# Tuning a minibinder against a Haladaptatus universal stress protein

The target, a universal stress protein from Haladaptatus: MYESVLFPTDGSETATQAREHAFSHAAAYDASFHILSVTDTRFYTTSGEEFERETVKSEQVLNETTAAAPEGITVSAVVRDGNPADEIVSYADKQEIDLIIMATHGRKGVDRFLHGSITETVLRTAEQPVLAVRVQNSSE

The starting 68-residue binder: MIVIQLKDKDGNVLREITIPSDFPPVIVVAFLAKDGTKAITEIDLDGEDKEVFLPGDYRIEVRREEEN

The two are predicted to dock like this:
């Protein structure tokens, strides 16, 4: 049985660092790999020009992430717009995703969700198992 | 490899995630239990087997298994 893995990404440095672990997981288990970038419209007017510019950024994130995928991984890459957490959960349900792997910006303990309010929402609301990977900034 | 399981009070495995042994040392894992409760915990992948007890008599078990 194949496992399908969803990797939501906003193209941030933290998400990019988590990407390698998500690829490694998919490769280890022959999972199909789904990349989702959400154009966040929660806090912005959805004008034609602003929306188009933000969508182009999301598409660039998908292209860069797809290009980094190891050979032999089946990749599906999609842009959505809306509330990122809602779109992540909806995509996972509709595509029958088995596992969500995503980055968390928070540090260990009470503050682990400081920059990951989207991640916290996904952790609390998704029906699928969620694996949030903590990466260290400037680990190089 | 590292095996992470959600178990009920009778020891039945309800959910399972496996991850490579060289995965990052700190993760947060979330499972949906049968009664609708979200089982969420932070895990240090420090090489020791662990159990995290949760509401509803669920637990998350973490163990390391050798591939050979």
């Amino acid at each position: 049985m194949y496992e399908s893995v969803l990797f939501p990404t906003d193209g941030s440095e933290t998400a990019t660092q988590a990407r390698e672990h998500a690829f490694s997981h998919a490769a280890a288990y022959d999972a199909s790999f789904h990349i989702l970038s959400v154009t966040d419209t929660r806090f912005y007017t959805t004008s034609g020009e602003e929306f188009e510019r933000e969508t182009v950024k999301s598409e660039q994130v998908l292209n860069e992430t797809t290009a980094a995928a190891p050979e032999g991984i089946t990749v599906s890459a999609v842009v959505r717009d809306g509330n990122p957490a809602d779109e992540i959960v909806s995509y996972a349900d509709k595509q029958e995703i088995d596992l969500i792997i995503m980055a968390t910006h928070g540090r260990k303990g009470v503050d682990r969700f400081l920059h990951g309010s989207i991640t916290e929402t996904v952790l609390r609301t998704a029906e699928q198992p969620v694996l949030a990977v903590r990466v260290q900034n400037s680990s190089e | 490899m590292i095996v992470i399981q959600l178990k009920d009070k009778d020891g039945n495995v309800l959910r399972e995630i496996t991850i490579p042994s060289d995965f990052p040392p700190v993760i947060v894992v979330a499972f949906l239990a049968k009664d609708g409760t979200k089982a969420i915990t932070e895990i240090d992948l420090d090489g020791e087997d662990k159990e995290v007890f949760l509401p509803g008599d669920y637990r998350i078990e973490v163990r390391r298994e050798e591939e050979n």

The site centres on the target's strand from Val130 to Val133, which pairs with the binder's third strand. The target's His21, His25 and Tyr29 line a helix on one side, and its Leu123 to Thr125 end a helix on the other.

All structures and effects on binding here come from a prediction model, not from experiments. Each trial alters the reference, meaning the best design so far, and is judged against it.

## I27V

The binder's Ile27, in the pairing strand, rests against the target's Leu131. What does removing a methyl group do? The change is predicted to be tolerated, and the reference stays. Valine still reaches Leu131, so the methyl seems dispensable.

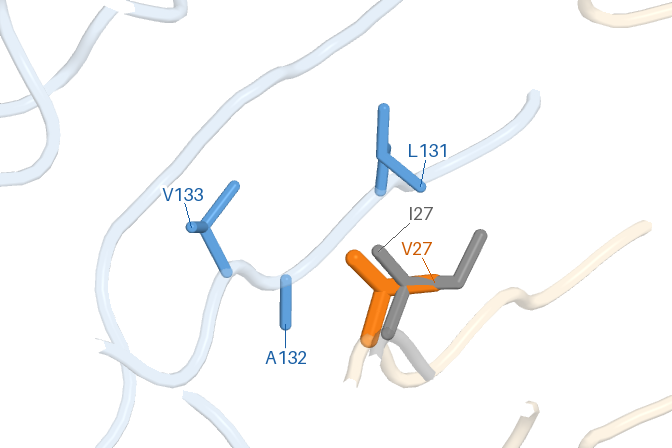
I27V beside the target's Leu131 and Val133, with the old side chain gray, the new one orange and target residues blue. Here and below, any dashes link polar atoms that lie close in one sampled model; only those that persist from model to model count as bonds in the text.

## K38P

In the binder's fourth strand, Lys38 lies along the target's Arg124 and hydrogen-bonds to the backbone of Leu123 and Ala126. How does proline compare? The predicted effect is neutral, and the reference stands. Proline keeps only the Arg124 contact, but a new bond from the binder's Arg15 to the target's Glu127 backbone may compensate.

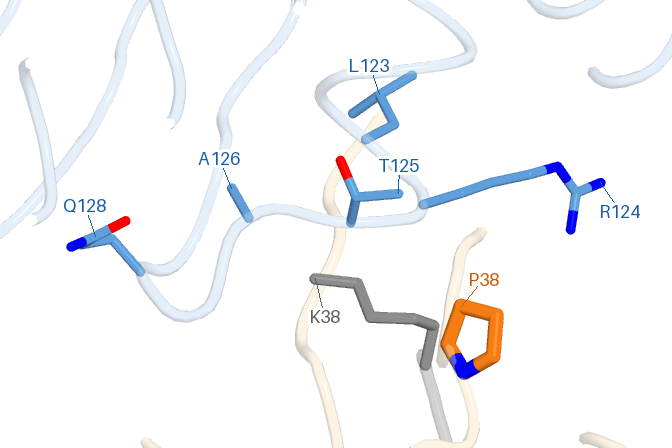
K38P near the target's Leu123, Arg124 and Ala126.

## R15F + K38M + I40L

The binder's Arg15 grazes the target's Pro129, Lys38 bonds to the helix end, and Ile40 sits against the target's Leu123 and Arg124. What if all three take new hydrophobic side chains? The design is far less likely to bind, by the model. No reliable placement emerges, so contacts cannot show which change is responsible.

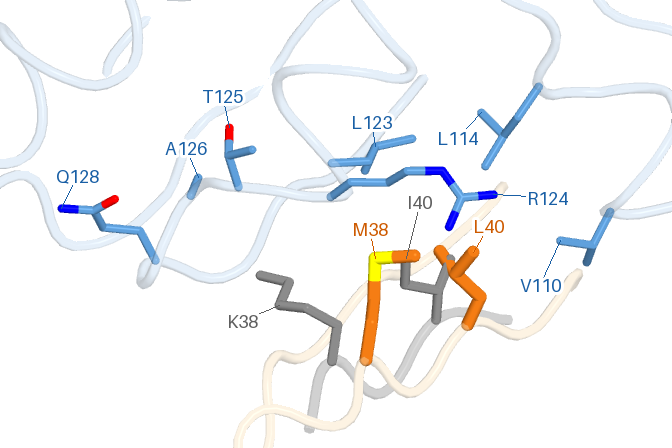
K38M + I40L with the target's Leu123, Arg124 and Ala126.

## I19V

Ile19, in the binder's second strand, touches the target's His25 and bonds through its backbone to Tyr29. Does size matter here? Predicted binding is essentially unchanged, as is the reference. Valine preserves both interactions, which probably explains the tie.

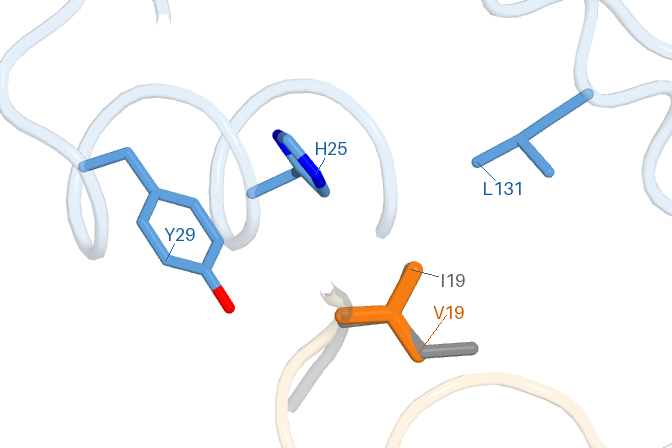
I19V beside the target's His25 and Tyr29.

## R15Q + I27V + V29E

The binder's Arg15 and Val29 only brush the target's Pro129 and Val130, respectively, while Ile27 meets Leu131. How does this more polar combination fare? It is a poorer predicted binder. The pose shifts: Glu29 forms a salt bridge with the target's Arg134 and bonds to Thr104, and Val27 replaces Val26 as Arg134's backbone partner. The strand pairing appears to slip, perhaps to accommodate the charge, though glutamate is not tested alone.

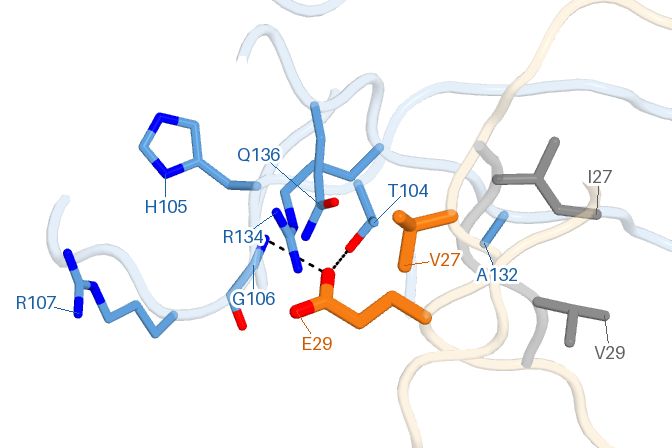
V29E + I27V near the target's Thr104, Ala132 and Arg134, with the old binder laid onto the new pose.

## A30K

The binder's Ala30 touches the target's Leu123 and pairs backbones with Val130. What does a long, charged side chain bring? The predicted effect is negative. Lys30 bonds to the target's backbone at Ala126 and Gln128, but the binder's Lys38 loses its original bonds and Ile40 leaves Arg124. The newcomer may crowd its neighbours.

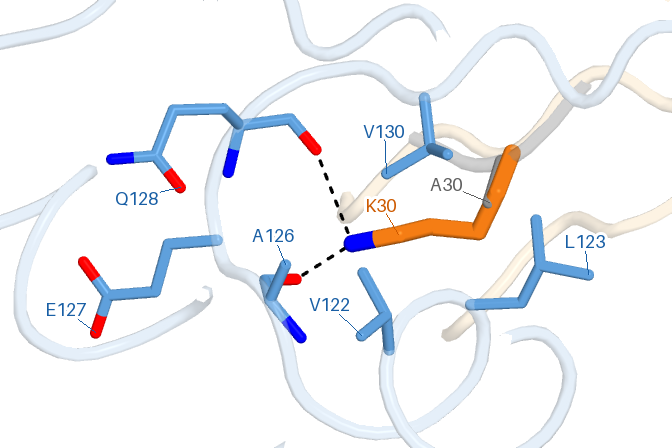
A30K among the target's Leu123, Ala126, Gln128 and Val130.

## I19V + I27V + K38R

The binder's Ile19 and Ile27 contact the target's His25 and Leu131, and Lys38 meets the helix end. What happens with two valines and an arginine? The combination is predicted to be advantageous and becomes the reference. Arg38 adds a bond to the target's Arg124 backbone and touches Thr125, while Val27 also reaches Val133. Arginine's broad guanidinium group suits a helix end's exposed carbonyls, but although each valine was neutral alone, the gain belongs to the set.

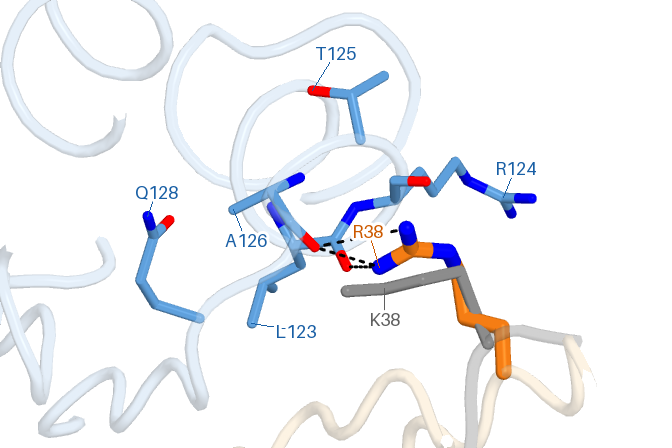
K38R at the target's Leu123, Arg124, Thr125 and Ala126.

## T18L

The binder's Thr18 hydrogen-bonds to the target's Tyr29 and, through its backbone, to Tyr2 and His25. How does a nonpolar replacement do? The model finds it about as likely to bind, so threonine stays. Leucine retains the backbone bonds and leans on Tyr29, apparently an even trade.

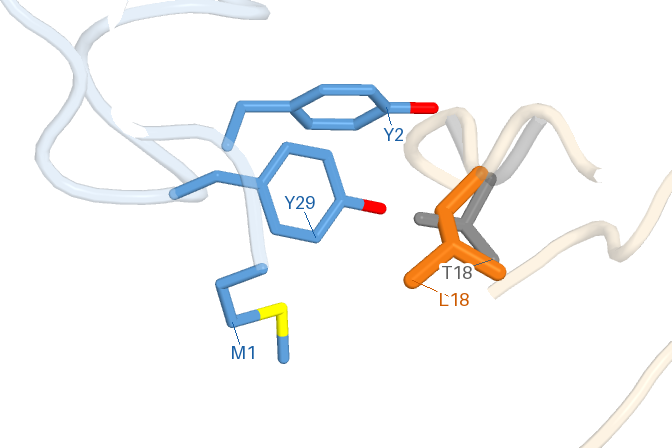
T18L beside the target's Tyr2 and Tyr29.

## R38M

The binder's Arg38 bonds to the target's backbone at Leu123, Arg124 and Ala126. What follows from making it long but uncharged? The change is predicted to be damaging. Methionine touches Leu123 and Arg124 without those bonds, and the binder's Ile40 loses Arg124. Arginine's bonding probably helps, although proline's earlier tie with lysine shows that lost bonds here are not always costly.

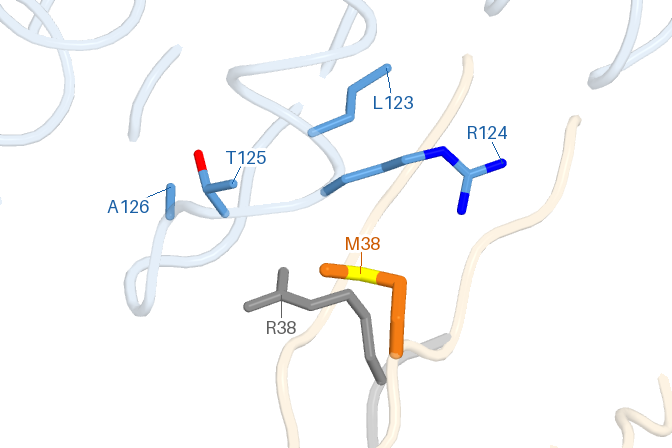
R38M at the target's Leu123, Arg124 and Ala126.

## P24A

Pro24, in the loop before the binder's pairing strand, rests on the target's His21 and Val133. What does removing its ring do? The design is more likely to bind, by the model, and is the new reference. Alanine keeps both contacts and adds a backbone bond to His21, while the binder's Phe23 reaches the target's Ile101. A less constrained loop may settle more closely.

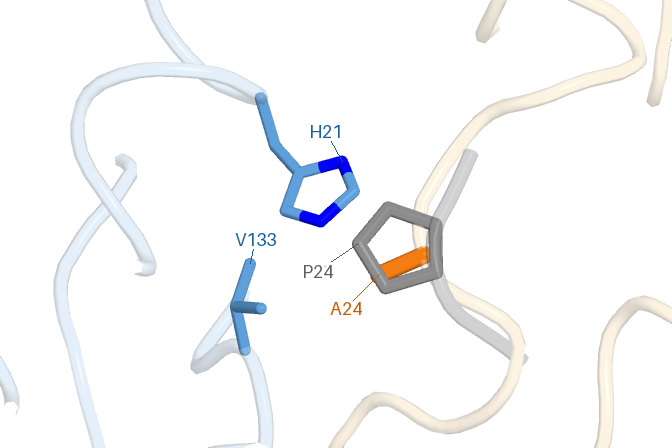
P24A beside the target's His21 and Val133.

## I17V

In the binder's second strand, Ile17 covers the target's Leu99, Pro129 and Leu131. How does the smaller valine perform? The predicted effect is positive, and Val17 is carried forward. It touches the same residues while some contacts elsewhere disappear, so the contacts do not explain the gain.

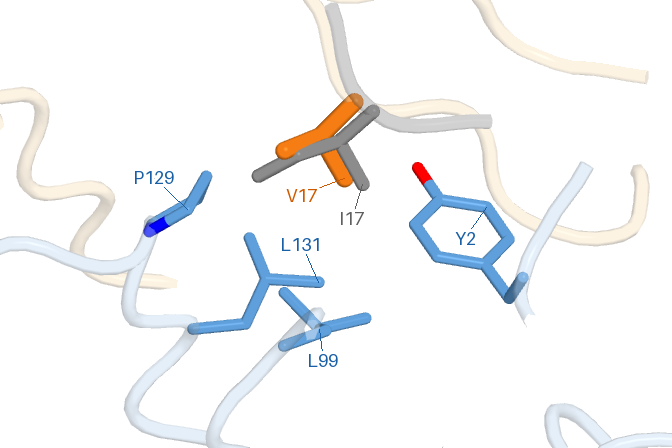
I17V against the target's Leu99, Pro129 and Leu131.

## V19Y + A24Q + I40Y

The binder's Val19 touches the target's His25, Ala24 meets His21 and Val133, and Ile40 lies on Leu123 and Arg124. What comes of enlarging all three? The result is a much poorer predicted binder. Tyr19 reaches the target's His21 and Leu131, but Gln24 and Tyr40 hardly engage, and the binder's Phe23 loses Ile101, Leu131 and Val133. Tyr19 may compete for Phe23's space, though no change is isolated.

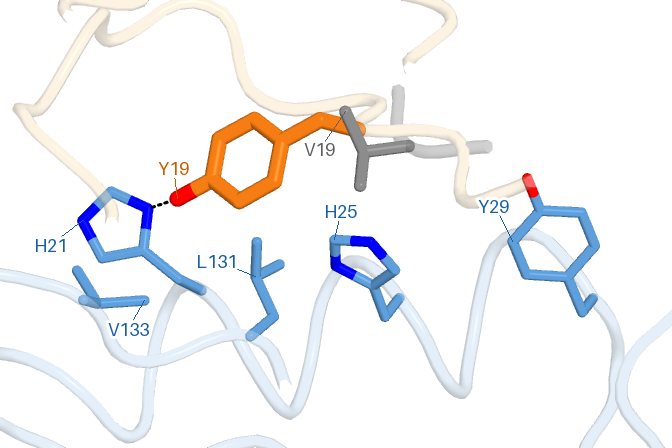
V19Y near the target's His21, His25 and Leu131.

## E16K + F23V + I40V

The binder's Glu16 skims the target's Met1 and Tyr2, and Ile40 meets Leu123 and Arg124. Its Phe23 nestles among the target's His21, His25, Ile101, Leu131 and Val133. What do a charge reversal and two smaller side chains yield? The predicted effect is strongly negative. Lys16 gains a backbone bond to Tyr2, but Val23 holds only His21 and Val40 leaves its partners. Lost hydrophobic contact is a plausible cause, at either position or both.

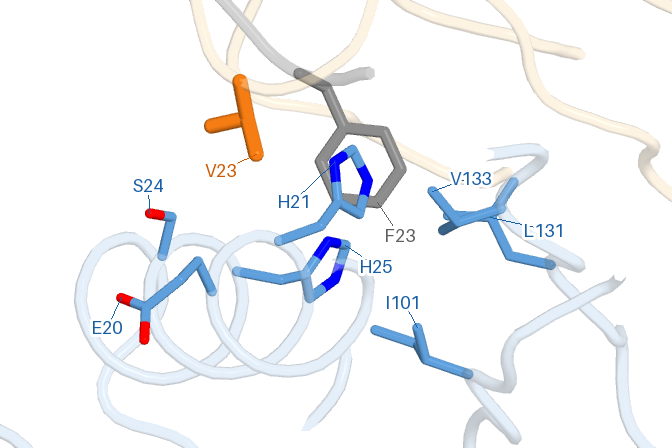
F23V among the target's His21, His25, Ile101, Leu131 and Val133.

## A30V

The binder's Ala30 sits by the target's Leu123 and Val130. How does modest hydrophobic growth fare? It is predicted to be severely damaging. Valine keeps alanine's contacts, but the binder's Val28 and Ile40 both lose Leu123. As with lysine, extra bulk seems to disturb the surrounding fit.

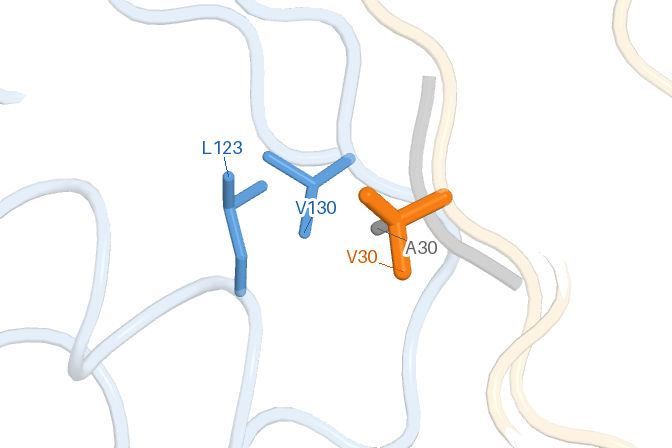
A30V beside the target's Leu123 and Val130.

## F23G

The binder's Phe23 spans the pocket between the target's histidine-bearing helix and its strands. What if the side chain goes entirely? Binding becomes far less likely, by the model. Glycine scarcely reaches His21 and loses the rest. This single change suggests the ring is an anchor, although added loop flexibility may also hurt.

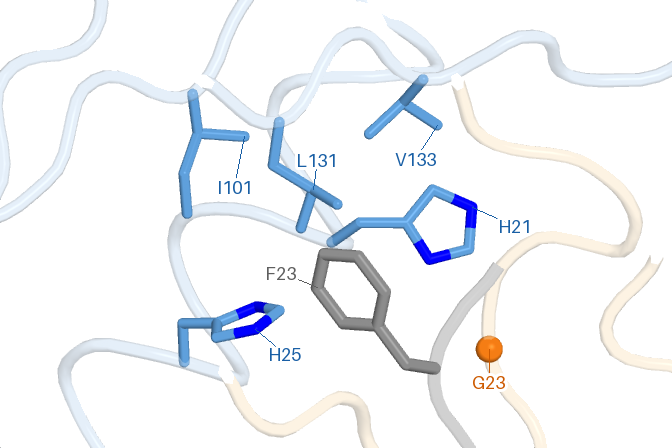
F23G with the target's His21, His25, Ile101, Leu131 and Val133.

## R38P + I43V + P55V

The binder's Arg38 now bonds to the target's backbone from Arg124 to Ala126, while Ile43 and Pro55 make no lasting target contact. How does replacing them together turn out? The predicted effect is large and negative. Pro38 merely touches Arg124, both valines remain off the interface, and the binder's Ala24 loses Val133. Losing arginine's bonds may contribute, but the other changes could affect the fold.

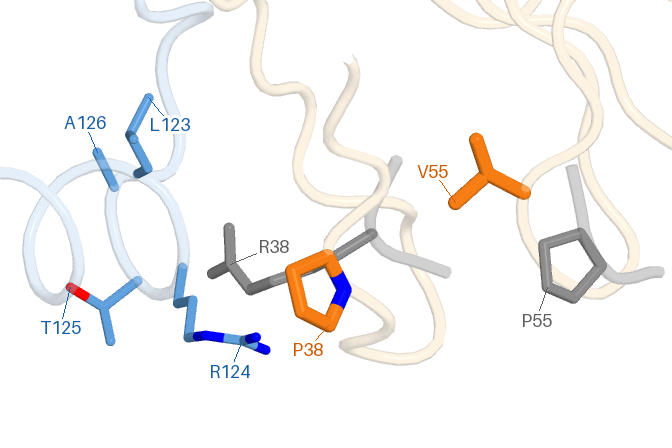
R38P + P55V, with the target's Leu123 to Ala126 drawn.

## A30R

The binder's Ala30, against the target's Leu123 and Val130, lies near the helix end. What does arginine do from here? It makes a far poorer predicted binder. Arg30 bonds to the target's backbone at Leu123 and Ala126, yet the binder's Arg15 loses Pro129 and Ala24 loses Val133. Every larger residue tried here is unfavorable, suggesting that space matters more than added bonds.

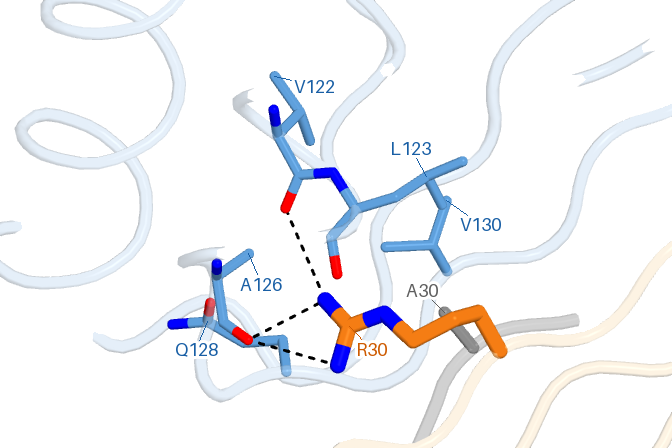
A30R among the target's Leu123, Ala126 and Val130.

## The resulting design

The best design carries I17V + I19V + P24A + I27V + K38R and is far more likely to bind than the start, by the model, with a confidently predicted interface.

Its sequence: MIVIQLKDKDGNVLREVTVPSDFAPVVVVAFLAKDGTRAITEIDLDGEDKEVFLPGDYRIEVRREEEN

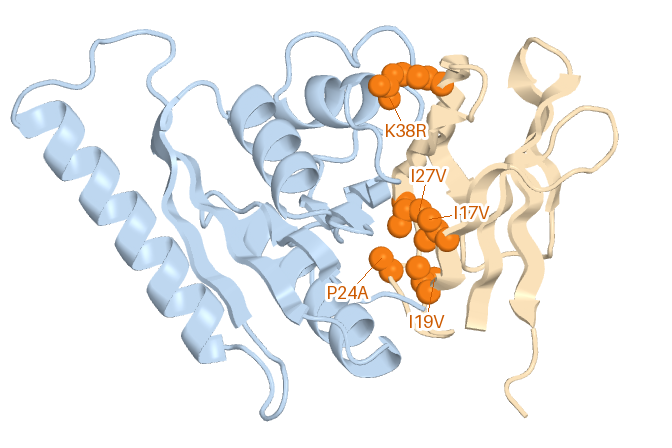
The whole final complex, with the target pale blue, the binder pale orange and side chains that differ from the start as orange spheres.

## What this target wants

The predictions favor a binder strand whose positions 26, 28 and 30 pair with the target's backbone at Arg134, Ala132 and Val130, with a small alanine at 30. They favor Phe23 filling the pocket by the target's Ile101 and Leu131, followed by alanine rather than proline. Valine suits binder position 17 and suffices at 19 and 27, while 18 accepts threonine or leucine.

At the target's helix end, the favored design has Arg38 bonding to the backbone and Ile40 against Leu123 and Arg124, though position 40 is never varied alone. Its Glu42 keeps a salt bridge with the target's Arg134.

The predictions argue against enlarging binder position 30, stripping the ring from 23 or exchanging Arg38 for methionine. More tentatively, they disfavor charge at 29 and bulk at 19, where new contacts come with the loss of established ones.